Designing an antibody against a bacterial Rieske domain-containing protein

The target is a Rieske domain-containing protein from bacteria: MDDGFVRIASLAEVPDGEMRAYDLVAGRVALAHVENEMFAFSDECTHEGCSLAEGVLGEQEETVVCPCHGSEFDLRSGEPVEGPAEDPVPVFAVRVTDGWIEVRPATEA

The starting antibody Fv, with its heavy chain (HC) and light chain (LC) each numbered sequentially: VH: QVQLVQSGAEVKKPGASVKVSCKAFGYTFTEHKIHWVRQAPGQGLEWVGWIFTGNGDTNYAQKFQGRVTMTRDTSISTAYMELSRLRSDDTAVYYCARRINGRRGLAIWGQGTMVTVSS VL: DIQMTQSPSSVSASVGDRVTIACRASESISNYLNWYQQRPGKAPQLLIYAASKLQSGVPSRFSGSGSGTDFTLTINSLQPEDFATYYCQQSRRFPLTFGGGTKLEIK

Co-folded model of the target and the binder:
């Protein structure tokens, strides 16, 4: 059955502590791998559109830091922790099935 | 040990400039903003601005726009704040500070640098 | 710019007392509110971030509450080392702004 998840990468492509960006039809998605948990969010920083996957994970590994101006977002909620970005980044449902990373893009109601 | 160590006290005349340094230890310098906050004697805290040390981008409070310049030297993990056209009401302790990423608020502070602008 | 109003400006209290300090923002700042303690001649020290979360090493007698525009710092069972000046500060948007401070003095 189609539950809206799209396979986008193998787990081996995103080692623990690393991030990768992938182009989907719905937009570019960042994956972050933190201590056996996978996070999926829009790769586009809400300040000026820089790639979040090219930034760094925060010291507590609960956030991502944009490489352009240091905007910082919570990995679970997408909410800004520090600006200059003021709007959250979209976050997506993500799962790992049989060594594959699958993401459910947001759907328009 | 994460810490910020600032340059020593300065005495300046009105119209001069001052450049305060803030050397970082114990973390990856280029991954964080350095904020500057000042405090006039007996007064509260006033934010001056920040520098993102990864690329040198800055954000200044409007009050200081045109008089403050923040820079960094990544080879020695040091941030600088220069304030020009000094006046007596610029007399203050100047602090550098940073957040711990993932936490709001300035968790790590330098010891402060007293700048006295004397007539 | 977001104005931060802190009250009272000073309070006189005894060891063992419970003290509350209020902070009000001129617009909603959600939970983007931090509290600092500053002892004379020292840099400020972060006590509470995100309105209610204790910074590492801060004693549990400190607590913060509130969201939106109204916030409170509470110190239960005041200790001698708690006599200092306390500042609230919003981090919702730049420029960062501080409250005017509350000086806590020994009675």
């Amino acid at each position: 059955m189609d539950d809206g998840f799209v396979r986008i990468a193998s787990l081996a492509e995103v080692p623990d502590g690393e991030m990768r960006a992938y182009d989907l039809v719905a937009g570019r998605v960042a994956l972050a791998h933190v201590e056996n948990e996978m996070f999926a969010f829009s790769d586009e920083c809400t300040h000026e559109g820089c790639s979040l996957a090219e930034g760094v994970l925060g010291e507590q590994e609960e956030t991502v830091v944009c490489p352009c101006h240091g905007s910082e977002f919570d990995l679970r909620s997408g909410e800004p922790v520090e600006g200059p970005a003021e709007d959250p980044v979209p976050v997506f449902a993500v799962r790992v099935t049989d060594g594959w990373i699958e993401v459910r893009p947001a759907t328009e109601a | 040990q994460v810490q910020l160590v600032q340059s020593g006290a300065e005495v300046k005349k009105p119209g001069a400039s001052v450049k305060v340094s803030c050397k970082a230890f114990g973390y990856t310098f280029t991954e964080h903003k350095i904020h500057w906050v000042r405090q006039a004697p007996g007064q509260g805290l006033e934010w001056v601005g920040w520098i993102f040390t990864g690329n040198g981008d800055t954000n200044y409070a409007q009050k200081f726009q045109g008089r403050v310049t923040m820079t960094r030297d990544t080879s020695i993990s040091t941030a600088y704040m220069e304030l020009s056209r000094l006046r007596s009401d610029d007399t203050a302790v100047y602090y550098c500070a940073r957040r711990i990423n993932g936490r709001r608020g300035l968790a790590i502070w330098g010891q402060g640098t007293m700048v006295t602008v004397s007539s | 710019d977001i104005q931060m109003t802190q009250s009272p400006s000073s309070v006189s209290a005894s060891v063992g007392d419970r003290v509350t300090i209020a902070c009000r923002a001129s617009e909603s700042i959600s939970n983007y509110l931090n509290w600092y303690q500053q002892r004379p001649g020292k840099a400020p020290q972060l006590l509470i971030y995100a309105a209610s979360k204790l910074q590492s090493g801060v004693p549990s007698r400190f607590s913060g509450s509130g969201s939106g525009t109204d916030f409170t710092l509470t110190i239960n069972s005041l200790q001698p080392e708690d006599f200092a000046t306390y500042y609230c500060q919003q981090s919702r948007r730049f420029p960062l702004t501080f409250g005017g401070g509350t000086k806590l003095e020994i009675k």

All structures and binding outcomes here are computed, not measured.

The first step is HC D57→L, replacing an aspartate that rests against target H69. Predicted binding falls far behind that of the starting design, which remains the working design. The variant has no reliable placement on the target. Leucine is similar in size to aspartate, so the trouble may be its lack of polarity.

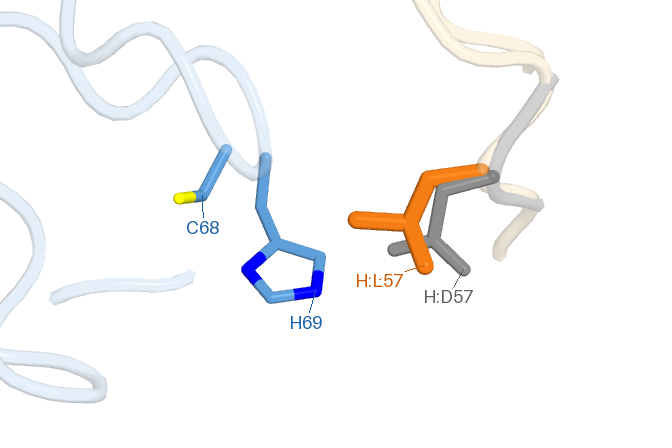
HC D57→L overlaid on the earlier pose near target C68 and H69, with the old side chain gray, the new one orange and target residues blue. Each close-up shows one of several predicted models, with close polar atoms joined by dashes; some don't hold up in repeat predictions, and the text doesn't count them.

Next come HC H35→K, HC R103→S and LC Y32→V. The histidine hydrogen-bonds to target E82, the arginine grazes target Q60 and V81, and the tyrosine hydrogen-bonds to the backbone of target P80. With these replacements, the antibody becomes a much weaker binder in the model, with no clear bound structure. Disrupting either hydrogen bond could be responsible.

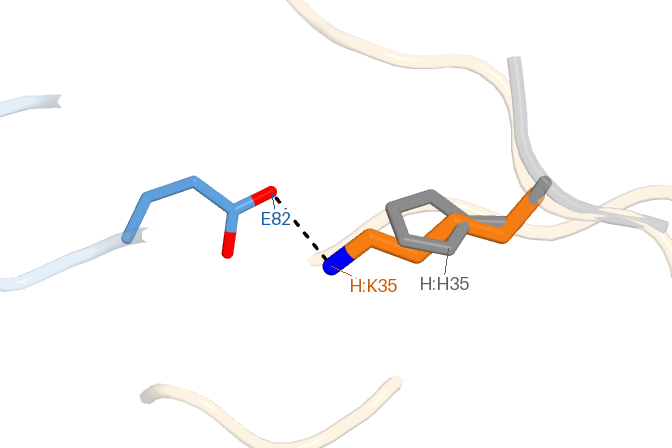
HC H35→K beside target E82.

The next step combines HC H32→F, K33→N and N101→R. HC H32 touches target E59, and HC N101 lies along target G58, E59 and E72. HC K33 forms a salt bridge with target E82 and hydrogen-bonds to the target backbone at G70 and G83. Against the working design, the trio is predicted to leave a far poorer binder, whose position is uncertain. Losing the lysine's charge and reach is a plausible cause, though the other replacements may contribute.

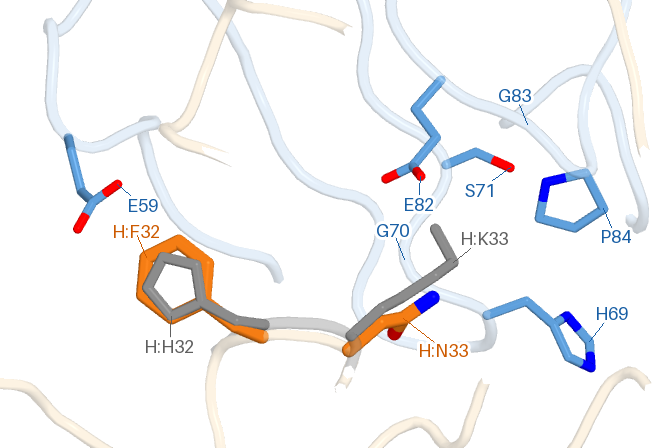
HC K33→N and H32→F overlaid on the earlier pose, with target E59, G70, E82 and G83.

HC H32→F is then tried with HC N101→H and LC Y32→L. This alters two neighbors of target E59, along with the tyrosine that bonds to target P80. Once all three are in the sequence, affinity is expected to be much lower. No dependable complex emerges, which suggests that keeping HC K33 is not enough to hold the interface together.

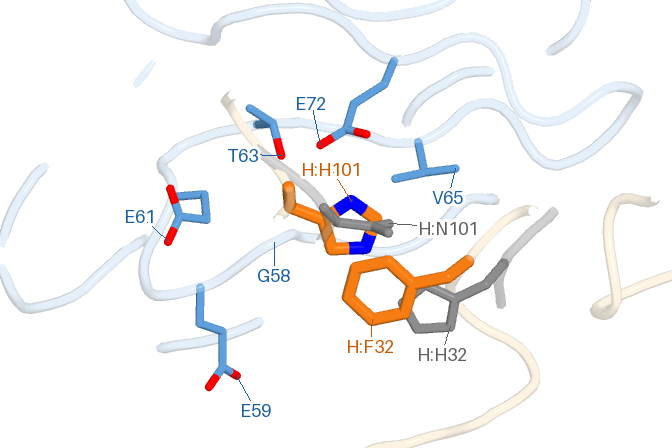
HC N101→H and H32→F near target G58, E59 and E72.

HC K33→H changes only the lysine that links target G70, G83 and E82. In the prediction, it seems to hurt binding badly, and the antibody finds no settled position. Histidine is shorter and mostly uncharged at neutral pH, so it probably cannot serve a carboxylate and the nearby backbone carbonyls as lysine does.

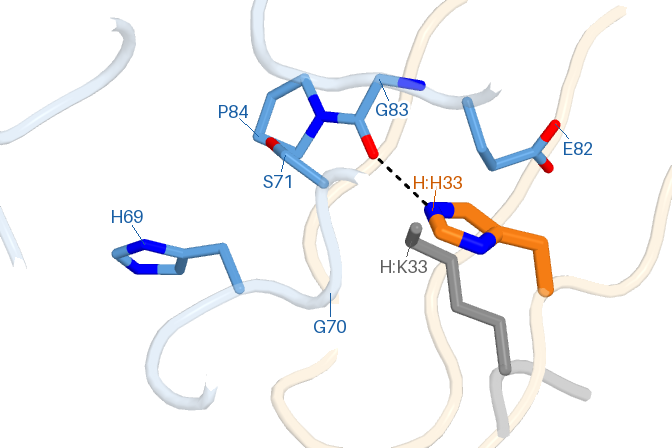
HC K33→H among target G70, E82 and G83.

Another step joins HC K33→D, HC W50→L and LC Y32→I. Besides the partners of target E82 and P80, it replaces a tryptophan that brushes target H69 and P84. Swap these in and the modelled binder ends up far weaker, without a trustworthy pose. An aspartate would likely repel target E82, but its effect cannot be separated from the others.

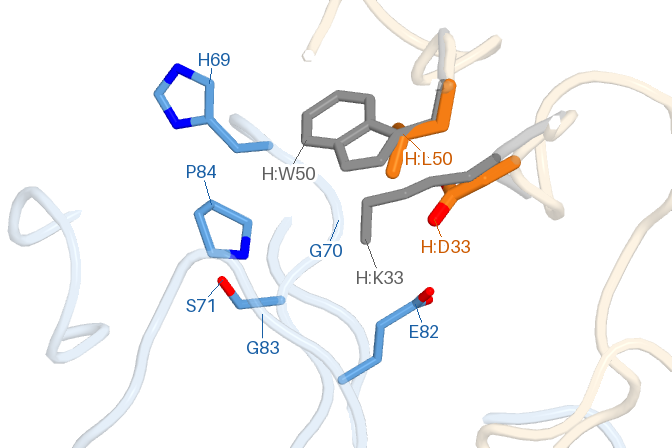
HC K33→D and W50→L overlaid on the earlier pose, with target H69, G70, E82 and P84.

Still from the starting sequence, the next replacements are HC T30→S, E31→D and D57→T. The threonine has no lasting contact, the glutamate leans on target V56, and the aspartate meets target H69. Predicted binding surpasses that of the working design, and all three are carried forward. The contacts with target V56 and H69 persist, while HC N55 gains a hydrogen bond to the backbone of target P67. Small polar side chains may let these loops settle better, although no one replacement can take the credit.

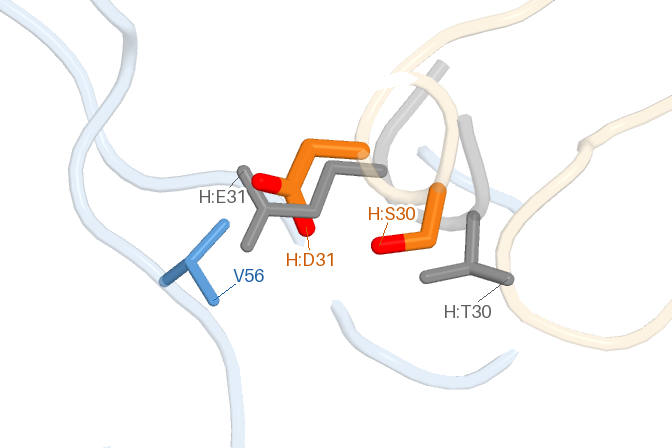
HC E31→D and T30→S near target V56.

HC R99→K replaces an arginine that forms salt bridges with target E72 and E82. Once it is introduced, the antibody is predicted to become a weaker binder. Lysine keeps both bridges and HC W50 now meets target P84, but HC I100 leaves target Q60 and HC N101 loses its hold on target E59. Arginine's longer, broader side chain may help position the rest of this loop, CDR-H3.

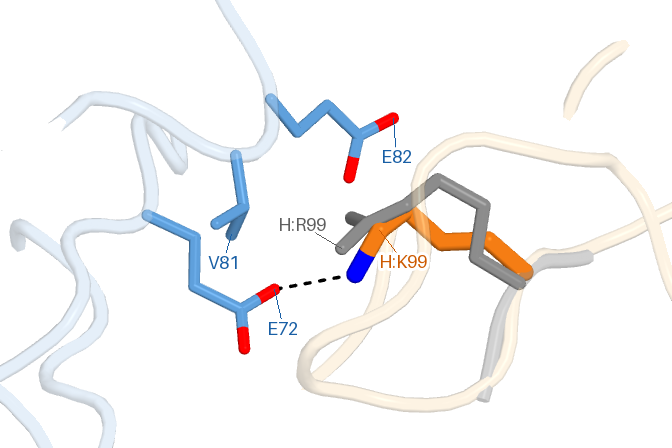
HC R99→K with target E72, V81 and E82.

HC D31→Y puts an aromatic ring where aspartate touches target V56. Against the working design, it is predicted to leave a poorer binder. Tyrosine keeps that contact and HC R104 reaches target V81, but the bond from HC N55 to target P67 disappears. The added bulk may nudge the neighboring loop out of place.

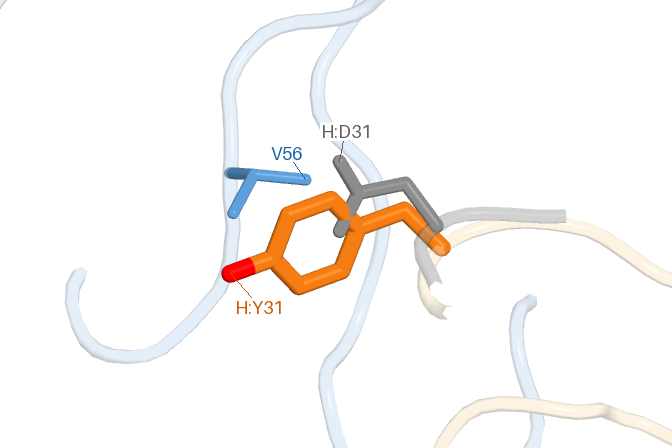
HC D31→Y beside target V56.

HC I100→S shrinks a side chain that sits against target Q60. With serine in the sequence, computed affinity is much lower, and no binding mode stands out. Isoleucine's nonpolar bulk probably supports the shape of CDR-H3 as well as touching the target.

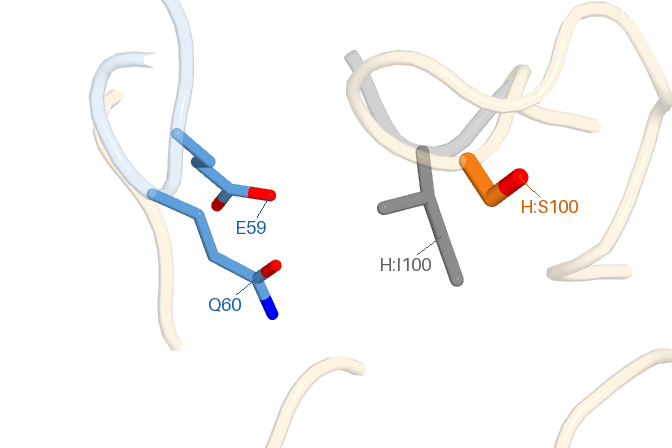
HC I100→S near target E59 and Q60.

HC F52→L replaces a ring that spreads across target V65, P67, H69 and G70. This seems to hurt predicted binding severely, leaving the complex ill-defined. Leucine is hydrophobic too, so the likely need is a broad, flat face to lay over this stretch of the target.

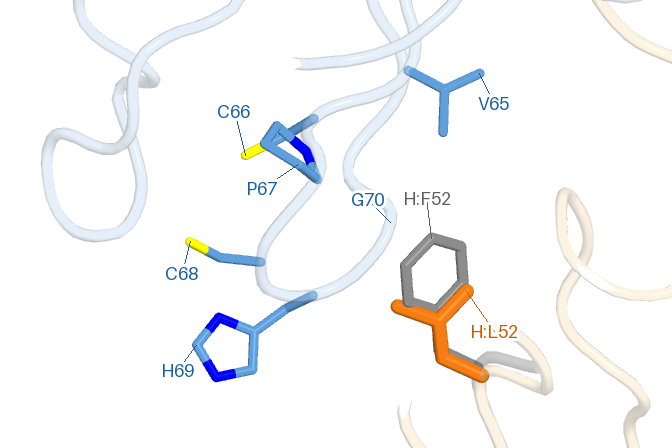
HC F52→L overlaid on the earlier pose, along target V65 through G70.

HC N101→V changes a residue that contacts target E59 and E72 and makes a backbone hydrogen bond to the former. Swap in valine and the binder ends up much weaker in the model, with no convincing placement. A nonpolar side chain that branches close to the backbone may suit neither these acidic neighbors nor the loop's shape.

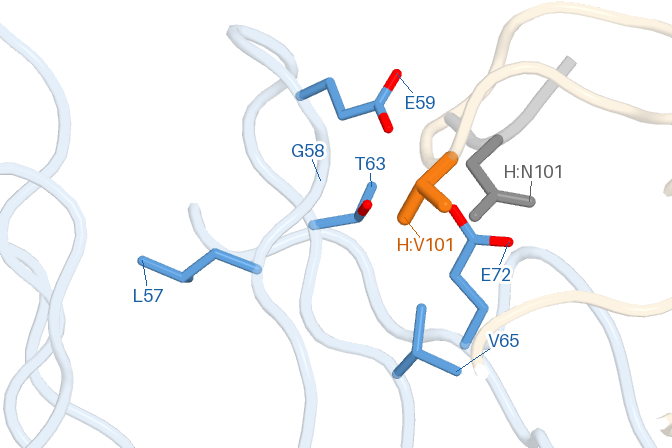
HC N101→V near target G58, E59 and E72.

LC F94→V removes a ring lying over target E82, G83 and P84. Computed binding trails that of the working design by a wide margin, and the pose is unresolved. Glycine leaves the target backbone open to a flat side chain, and valine is probably too short to cover it.

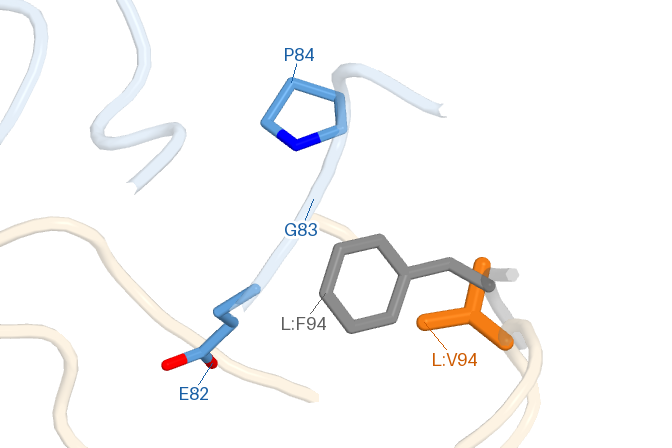
LC F94→V with target E82, G83 and P84.

HC H32→V replaces a histidine that by now only skims target E59. With this replacement, the antibody is predicted to become a tighter binder, and it takes over as the working design. Valine makes no consistent target contact. HC R104 gains contact with target V81, while HC I100 loses target Q60, and HC N101 loses both its backbone bond to target E59 and its contact with target E72. These contacts do not explain the gain.

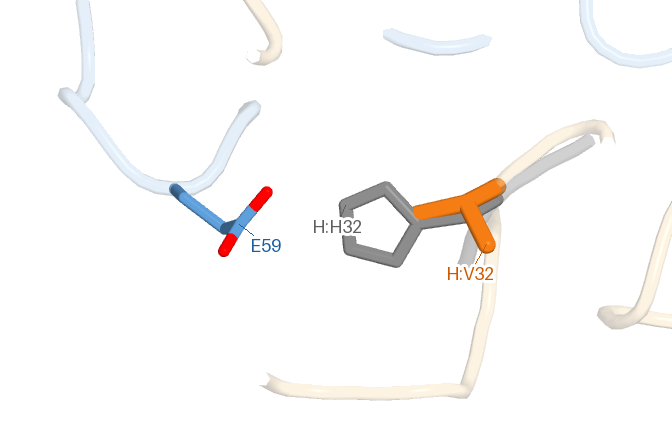
HC H32→V near target E59.

HC N101→Q lengthens by one carbon a side chain that now touches only target E59. It is predicted to make a better binder than the working design, and it is kept. Glutamine lies along target G58, E59 and E72, restores the backbone bond to E59 and adds a hydrogen bond to that residue's own backbone. HC I100 regains target Q60, HC F52 picks up target P67 and HC K33 bonds to the backbone of target H69, although some packing at target V81 and E82 is lost. The extra reach probably brings the amide within bonding distance, a role valine could not fill.

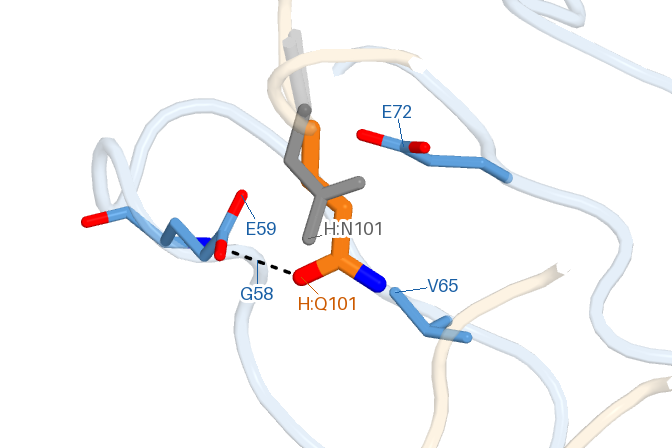
HC N101→Q with target G58, E59, V65 and E72.

HC R99→L removes the charge that pairs with target E72 and E82. Once leucine is in the sequence, affinity is expected to be lower. It still touches target E82, but both salt bridges go, as do the HC I100 contact with target Q60 and the HC Q101 backbone bond to target E59. Taken with the lysine result, this suggests that arginine's shape matters and that charge alone cannot stand in for it.

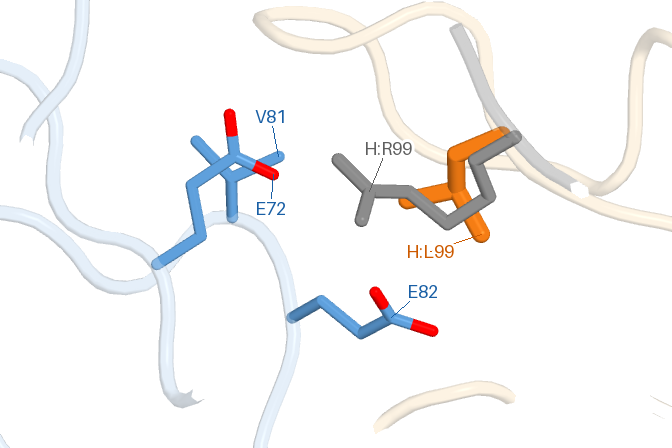
HC R99→L with target E72, V81 and E82.

HC T57→D, I100→T and R104→P arrive together. The first two old residues rest on target H69 and Q60 respectively, and the arginine lightly touches target P80 and V81. The set seems to hurt modelled binding greatly. The contact with target H69 survives, but HC T100 only grazes target E59, and HC R103 loses a salt bridge it had formed with target E62. A smaller residue at HC 100 and a rigid proline nearby may reshape CDR-H3, though the step isolates neither.

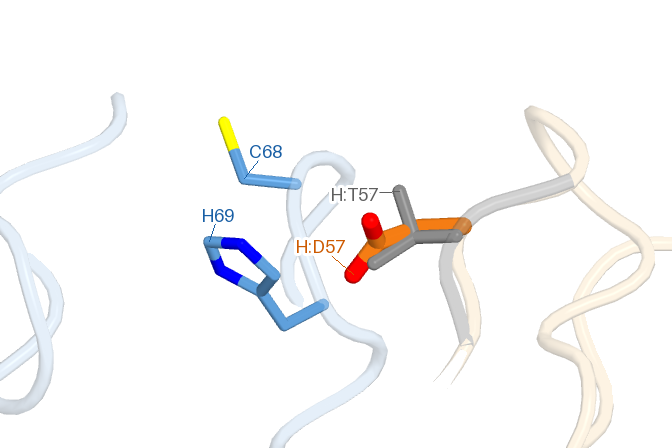
HC T57→D near target C68 and H69.

Then come HC T57→Y, Q101→Y and R103→Q. The threonine meets target H69, the glutamine hydrogen-bonds with target E59, and the arginine pairs with target E62. Swap these in and the predicted binder ends up far weaker. Both tyrosines contact the target, with HC Y101 also reaching target V65, but the glutamine's hydrogen bonds and the arginine's salt bridge are gone. Extra packing apparently does not repay the lost polar interactions.

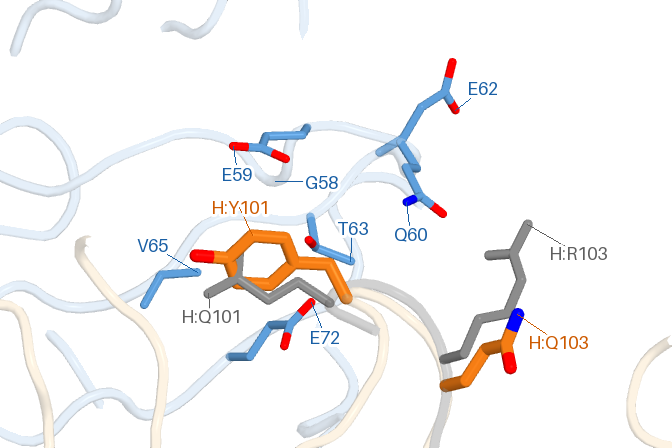
HC Q101→Y and R103→Q near target E59, E62, V65 and E72.

The best design overall carries HC T30→S, E31→D, H32→V, D57→T and N101→Q, and is predicted to bind far better than the start, with a confidently modelled interface: VH: QVQLVQSGAEVKKPGASVKVSCKAFGYTFSDVKIHWVRQAPGQGLEWVGWIFTGNGTTNYAQKFQGRVTMTRDTSISTAYMELSRLRSDDTAVYYCARRIQGRRGLAIWGQGTMVTVSS VL: DIQMTQSPSSVSASVGDRVTIACRASESISNYLNWYQQRPGKAPQLLIYAASKLQSGVPSRFSGSGSGTDFTLTINSLQPEDFATYYCQQSRRFPLTFGGGTKLEIK

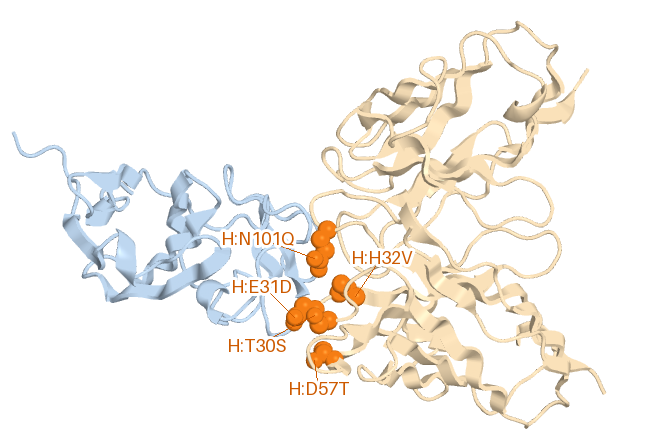
The whole final complex, with the target pale blue, the antibody pale orange and the side chains that differ from the start as orange spheres.

The predictions favor a binder that meets this acidic site with well-placed positive charges and hydrogen-bond donors. Lysine at HC 33 serves target E82 and the nearby backbone, arginine at HC 99 spans target E72 and E82, and glutamine at HC 101 reaches the backbone of target E59. HC R98, HC R103 and LC R93 pair with target E59, E62 and E86 respectively, and HC H35 and LC Y32 add hydrogen bonds, although none of these was tested alone.

For packing, the predictions favor phenylalanine at HC 52 and LC 94, over the target stretches around G70 and G83, and isoleucine at HC 100. Valine is preferred to histidine at HC 32, and small polar residues at HC 30, 31 and 57 do well as a group. The changes to avoid, on this computed evidence, are shrinking the packing side chains, replacing HC K33 or R99, and placing tyrosine at HC 31, leucine at HC 57 or valine at HC 101.